The starting design is a 69-residue minibinder with two helices, modelled against an OsmC family protein from Flavobacteriales.

Target sequence: MKVELTRTDHLFQFDVTSENHSVKVTANPAMSAPDAVGFRPMELLLSSLASCLSIDVLNILYKQRQKVESFAVKVEGTRSDQIPSVFTQIELQFELHGEIENAKIQRAIDLGLERYCSVYHSLSPSIRVECSYSLNA

Starting binder: GEREERRREIRERIRENIREHYRQIAIYGDLNEDFKAEGDEEELREFLKDFPRDYRYYTRMIAILKGLL

Computed backbone of the complex, before any changes:
């Protein structure tokens, strides 16, 4: 697995490219050009955790023969006031609709997080990761 | 050289695919134990409609992919 990062301005605007796709990355607005756009590095970390876990949760729910009609997740990270300002907590709120049992959602989240989510297991164990969900709300 | 590096990259993609198929088998194993422990024979029966077919598929794909290494 390989990525390349290329600076595209004279400040802190980047393209990060994998084989056939790319994303824009930028620094804090205070350090960036006024028209810079893209994810901040810490937002990419949240996005990688959310997407990795969501793939596992959806895969497990399909194997449990649940019918998922819609799926979304909201992610919020809390940062330390220290330097470096690391995440101390990450909260994921899953929003599901469909013919799904509550116990199966909870099992899919627990199993995905505990055994299968490579991103979670690559993170510092000091980060408190908390998951919740809503069904058909 | 470039030829050797490209061959290494192809083999690594094959190994990644093998790992993913093993991972799918592991997930099915965990869920099989869950359904057996719950004691719900209808849910287990419905689950077992997919599991043997998918297990044979994943094991066959692993054998094919290992043959390409």

All structures and outcomes here are computed rather than measured, with effects on binding inferred from how each predicted interface is rated. Target residues are labelled as such, and all others belong to the binder.

Helix 1 makes most of the contacts. E5 and E9 form salt bridges with target K2, and R13 with target E19. Further along, R23, A26, I27 and D30 gather around target Y116, while Q24, I27, Y28 and L31 meet target K63. R23, D30 and D34 pair with target D56, R115 and R107, respectively, and F35 rests on target K104. From helix 2, E43 pairs with target K104, and E46 and D50 with target R65. Each mutant is made from the template, the best design so far.

E2L, at the start of helix 1, comes out about level in the prediction. Neither glutamate nor leucine keeps in contact with the target, and the template stays as it is.

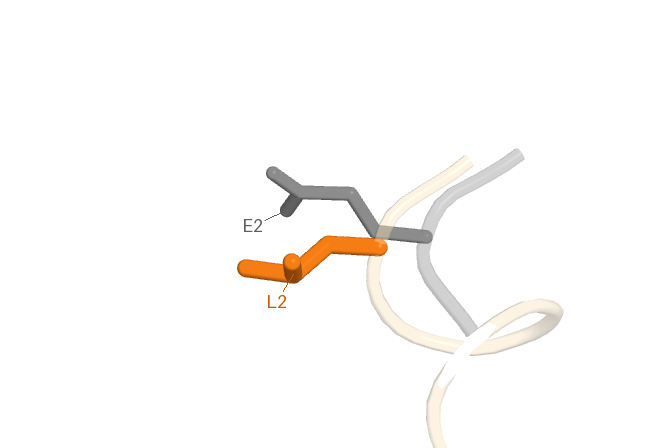
E2L, with no target residue near enough to draw; close-ups show the old side chain in gray, the new one in orange and any target residues in blue. These views use one predicted model apiece and draw its polar contacts as dashes; the text follows the consensus of the predictions, so the two can differ.

P52I, in helix 2, is strongly favored by the calculation. Neither residue holds a target contact, but E46 now also lies against target R65. Proline lacks the backbone NH needed for helical hydrogen bonding, so isoleucine may give a more regular helix that presents its neighbors better. P52I enters the template.

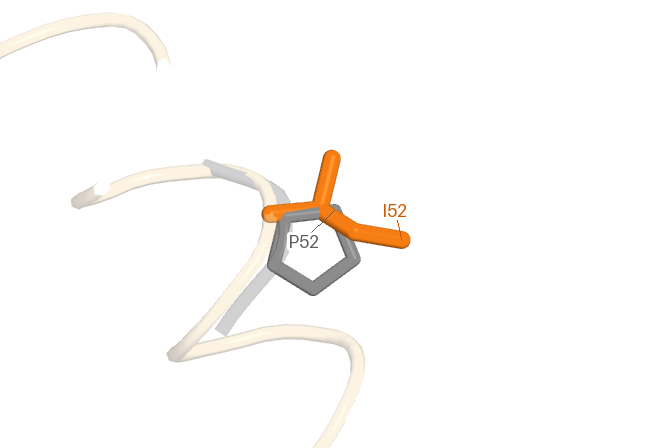
P52I, with no target residue close enough to show.

E9L with E43P falls far behind in the prediction. Position 9 loses its salt bridge to target K2, and position 43 its bridge to target K104, along with a like-charge approach to target E101. E38 takes over target K104 while F35 leaves it. Lost charge pairs and a proline in helix 2 are both plausible costs.

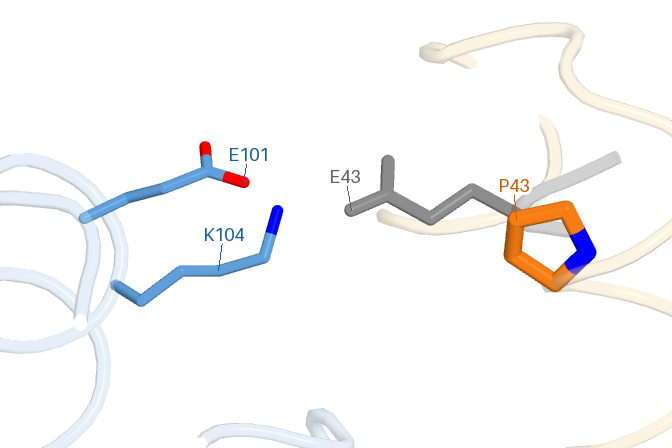
E43P with target E101 and K104.

Q24D and I27L, in the middle of helix 1, are together strongly disfavored by the calculation. Q24's hydrogen bonds to target N59 and K63 give way to a salt bridge with that lysine. L27 keeps the isoleucine's contacts and adds target I60, but D34 no longer lies against target R107. The original shapes may fit better, though neither change can be singled out.

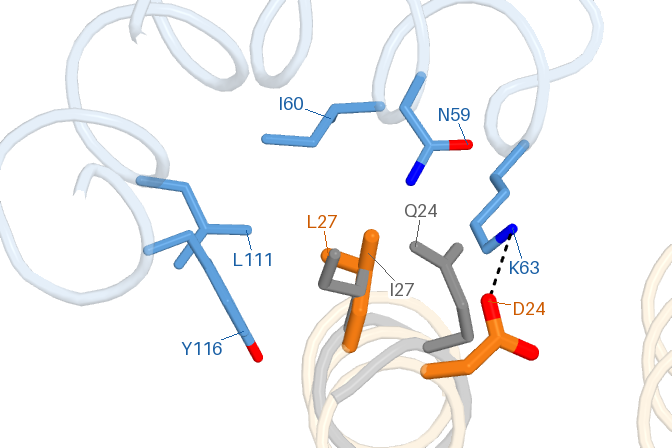
Q24D and I27L among target N59, I60, K63, L111 and Y116.

The mutant combining Y28E and E43N comes out far behind. E28 still leans on target K63 and adds a salt bridge, while N43 gives up target K104 and only grazes target Q64 and R65. E38 picks up target K104 as F35 loses it, R53 approaches the like-charged target K63, and the bridges to target K2 disappear. The new charge pairs apparently cannot offset this rearrangement.

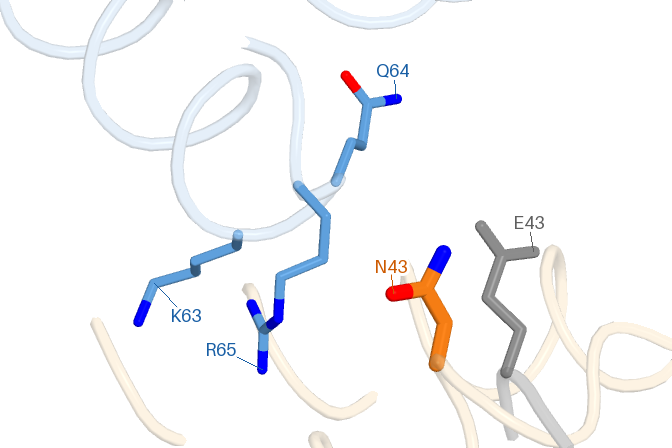
E43N with target K63, Q64 and R65, the old binder laid onto the new pose.

E38A, late in helix 1, is heavily disfavored. Neither side chain has a steady target partner, yet the bridges to target K2 and the packing of D34 on target R107 are lost, while D54 gains a bridge to target K63. The glutamate may help position the binder indirectly.

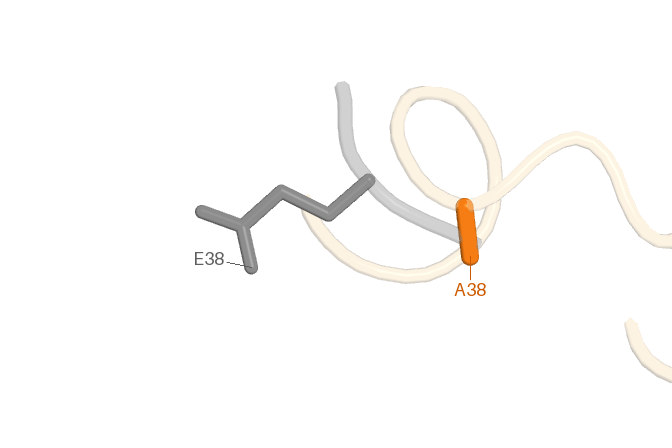
E38A, with no target residue within drawing range.

A26V with Y28A lands far behind in the prediction, and the binder can no longer be placed reliably. In the template, A26 sits against target Y116 and hydrogen-bonds to it through the backbone, while Y28 covers target K63. Branched valine may crowd the first site, and alanine removes the aromatic surface from the second; either could matter.

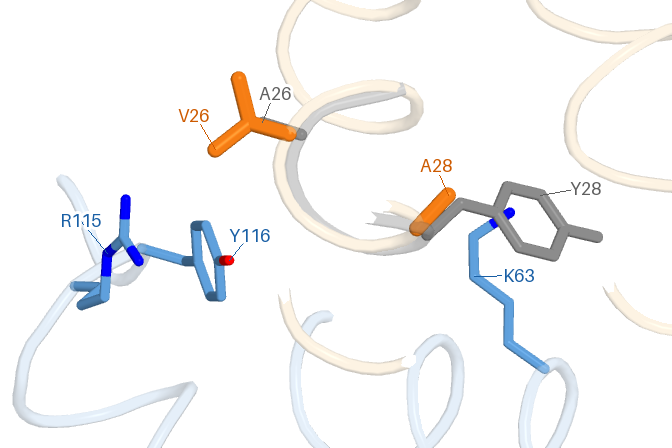
A26V and Y28A with target K63, R115 and Y116.

D50K with Y58N, both in helix 2, is strongly disfavored, and the binding geometry becomes uncertain. D50 pairs with target R65 in the template, so a lysine there would be expected to repel it. Y58 only brushes target K63, but its ring might support the fold, and the two effects are not separated.

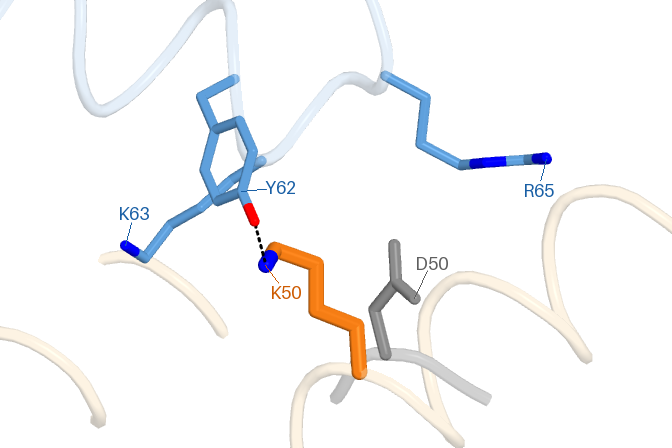
D50K with target Y62, K63 and R65.

E33V, in helix 1, comes out far behind, with no dependable placement on the target. E33 has no lasting target contact, so contacts do not explain this. Valine's poor helix propensity is one possibility.

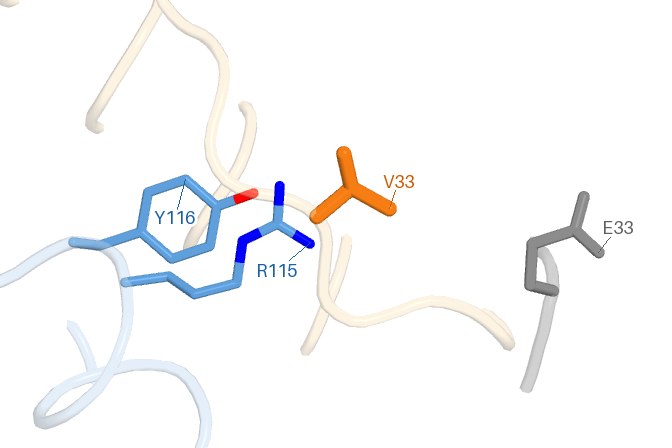
E33V with target R115 and Y116, the mutant laid onto the earlier design's pose.

R13K with D50Q comes out ahead in the prediction. K13 preserves the salt bridge to target E19. Q50 trades the aspartate's bridge for hydrogen bonds to target R65 and the backbone of target Y62, and Q24 now also presses against target K63. Glutamine is longer and can both donate and accept hydrogen bonds, which may suit this site, but the gain belongs to the pair. Both changes join P52I in the template.

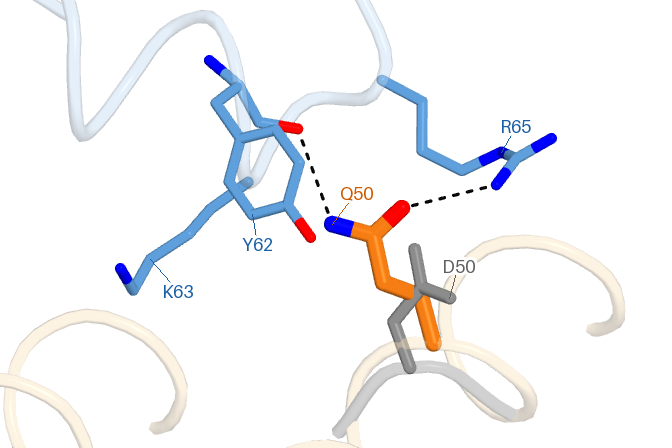
D50Q with target Y62, K63 and R65.

Q24N is disfavored by the calculation. The shorter amide keeps its hold on target K63 but loses the hydrogen bond to target N59. The N-terminal bridges, from E5 and E9 to target K2 and from K13 to target E19, also go. New contacts of E43 with target R65 and Q50 with target Y62 do not compensate. Glutamine's length seems necessary to reach both of its partners.

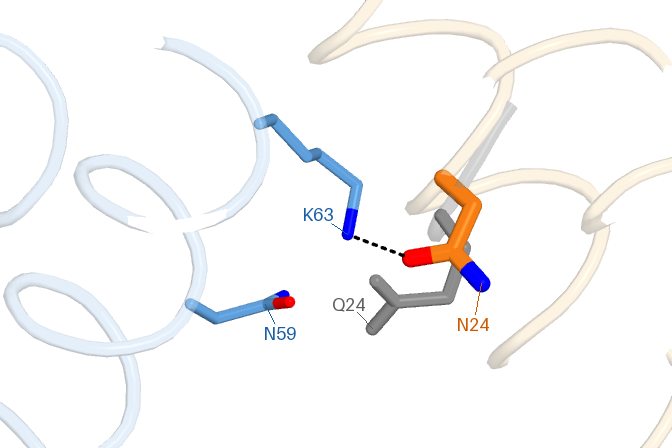
Q24N with target N59 and K63.

K66E, near the end of helix 2, leaves the prediction essentially unchanged. Neither charge engages the target, although Q50 gains packing against target Y62. The template keeps K66.

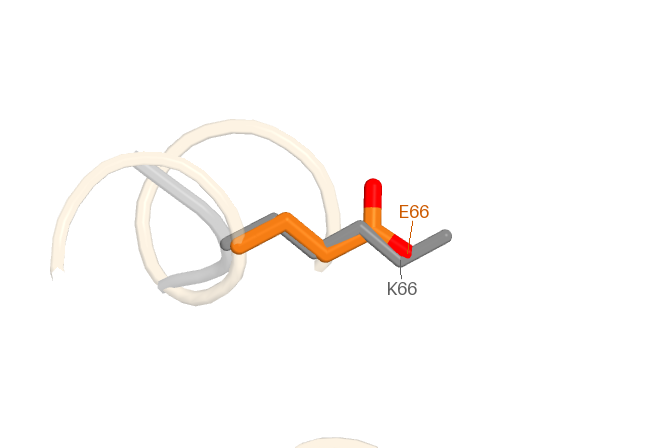
K66E, with no target residue near enough to appear.

E33V, now made on the updated template, comes out behind. The binder can be placed this time, but neither residue holds a target contact. A penalty in both backgrounds suggests an effect on helix 1 itself.

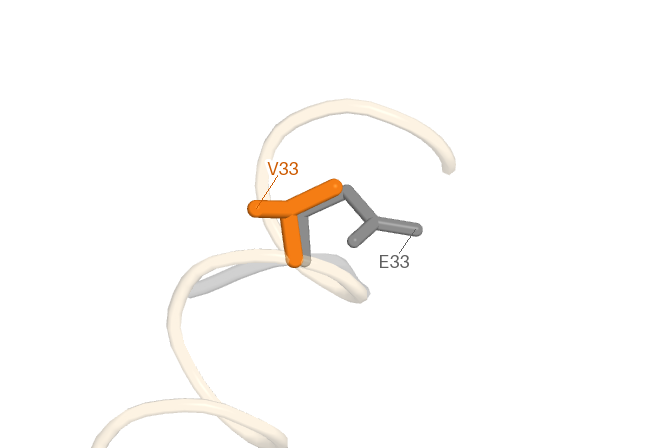
E33V, with no target residue close enough to draw.

With R23E, the design is disfavored. Arginine pairs with target D56, hydrogen-bonds to the backbone of target Y116 and lies against that residue. Glutamate retains only the packing and brings a negative charge beside target D56, a likely source of repulsion. The bridges to target K2 and F35's contact with target K104 are lost as well.

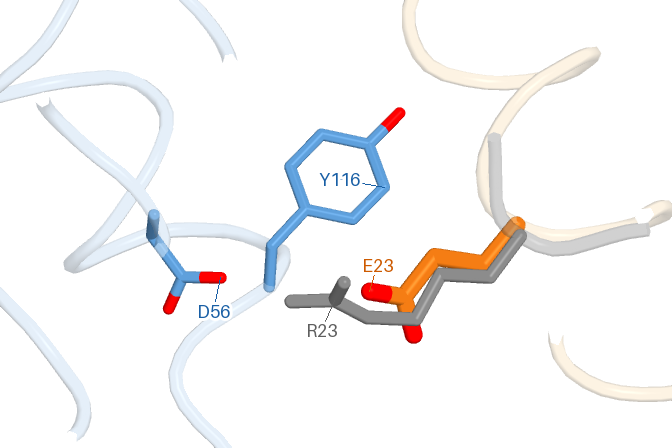
R23E with target D56 and Y116.

M61Q with K66E falls far behind. Neither helix 2 position has a steady target contact before or after, but the N-terminal bridges vanish while E43, F47 and Q50 gain contacts with target R65, K63 and Y62. Since K66E alone makes little difference, M61Q is the likelier cause, perhaps by weakening hydrophobic packing within the binder.

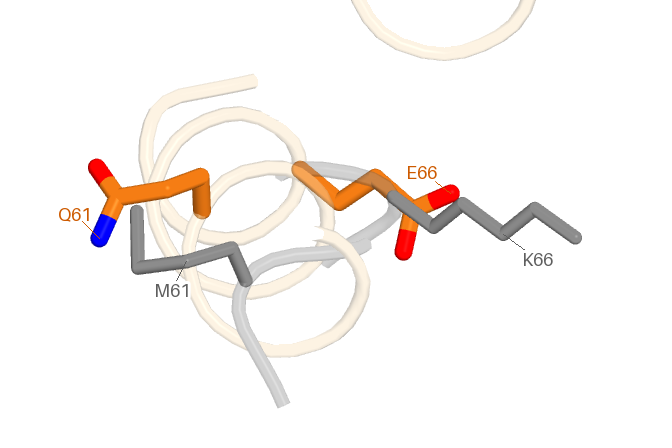
M61Q and K66E, the old binder laid onto the new pose, with no target residue in range.

G29K, in helix 1, is neither favored nor disfavored to any clear degree. Although its neighbors contact the target, position 29 makes no steady contact as either residue, so the lysine probably points away. G29 stays.

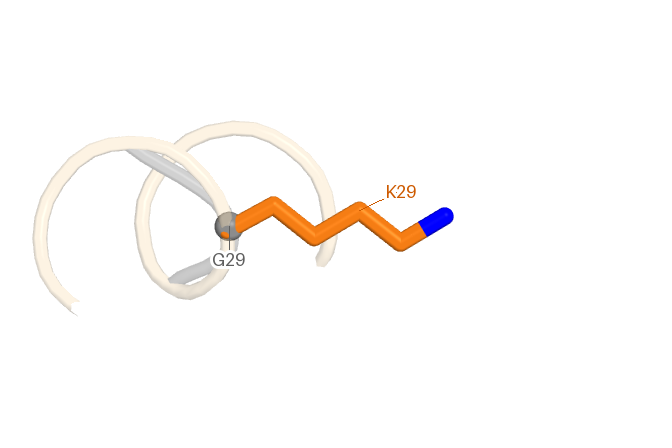
G29K, with no target residue close enough to show.

E38I is strongly disfavored by the calculation. In this template E38 forms a salt bridge with target K104, which isoleucine cannot make. The N-terminal bridges also go, while F47 and Q50 gain packing. Alanine fares similarly in a background without a steady E38 bridge, so the glutamate's role probably extends beyond that pair, perhaps to general attraction toward this basic patch.

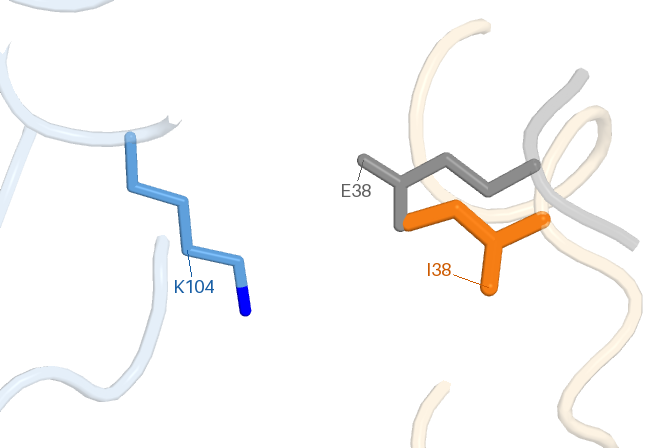
E38I with target K104.

A63E, late in helix 2, comes out behind in the prediction. Neither residue engages the target, but the contacts shift as they do for M61Q with K66E: E43, F47 and Q50 gain, and the N-terminal bridges are lost. An indirect effect on how the helices sit is plausible.

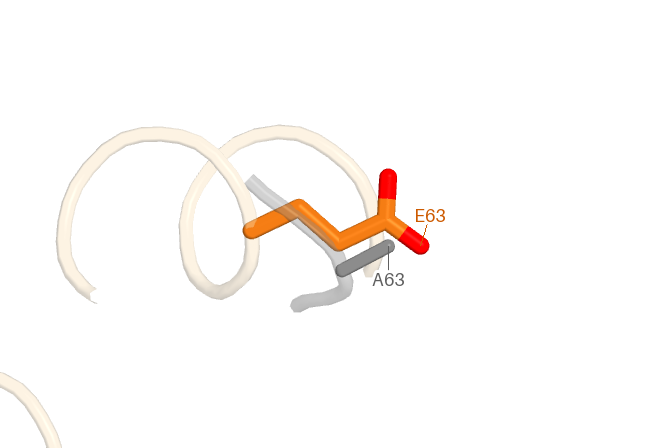
A63E, the old binder laid onto the new pose, with no target residue near enough to draw.

R6E with Q24N is disfavored. Position 6, early in helix 1, has no steady target partner with either charge. N24 again keeps target K63 and misses target N59, and the N-terminal bridges disappear despite gains that include I27 against target I60. The result resembles Q24N alone, which may be enough to account for it.

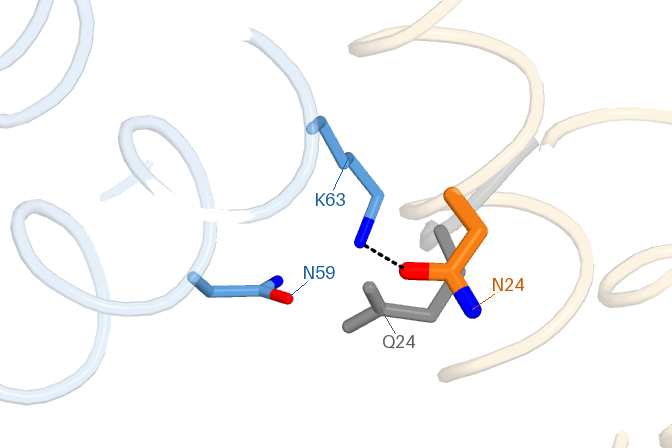
Q24N in the double mutant, with target N59 and K63.

The best design carries R13K, D50Q and P52I. It comes out far ahead of the start in the prediction, and its interface is modelled with confidence.

Final binder: GEREERRREIREKIRENIREHYRQIAIYGDLNEDFKAEGDEEELREFLKQFIRDYRYYTRMIAILKGLL

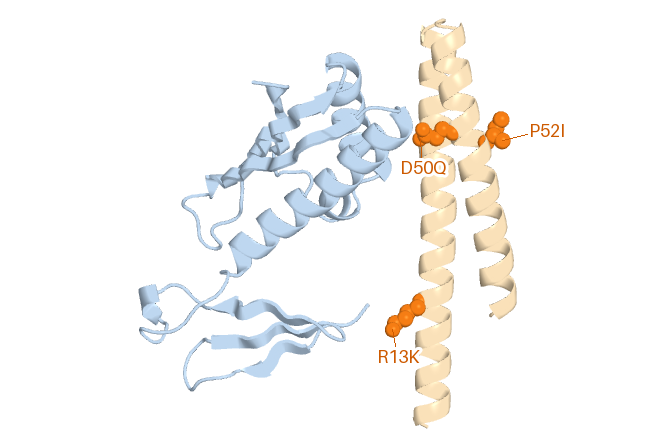
The whole final complex, with the target pale blue, the binder pale orange and the side chains that differ from the start as orange spheres.

The predictions favor a binder whose first helix fits closely around target K63 and Y116. That patch uses a small A26, hydrophobic I27 and L31, an aromatic Y28, and a Q24 long enough to reach target N59 too. The support for positions 26 to 28 comes from contacts and paired changes, and that for L31 from contacts alone.

Around this patch, the favored design complements the target's charges. It has positive side chains at 13 and 23 for target E19 and D56, acids at 5 and 9 for target K2, and acids at 30, 34, 38 and 43 for target R115, R107 and K104. On helix 2, E46 and the neutral amide Q50, tested only alongside K13, meet target R65, while Q50 and R53 hydrogen-bond to target Y62. The clearest single gain is isoleucine in place of proline at 52, which itself has no steady target contact.

The calculation argues against reversing the charge at 23, shortening Q24, or replacing E38 with a nonpolar residue. Away from the interface, changes at 2, 29 and 66 are tolerated, but valine at 33, glutamate at 63 and probably glutamine at 61 are best avoided. Extra contacts do not by themselves improve predicted binding, and every mutant seen to lose the bridges to target K2 comes out behind, whatever it gains elsewhere.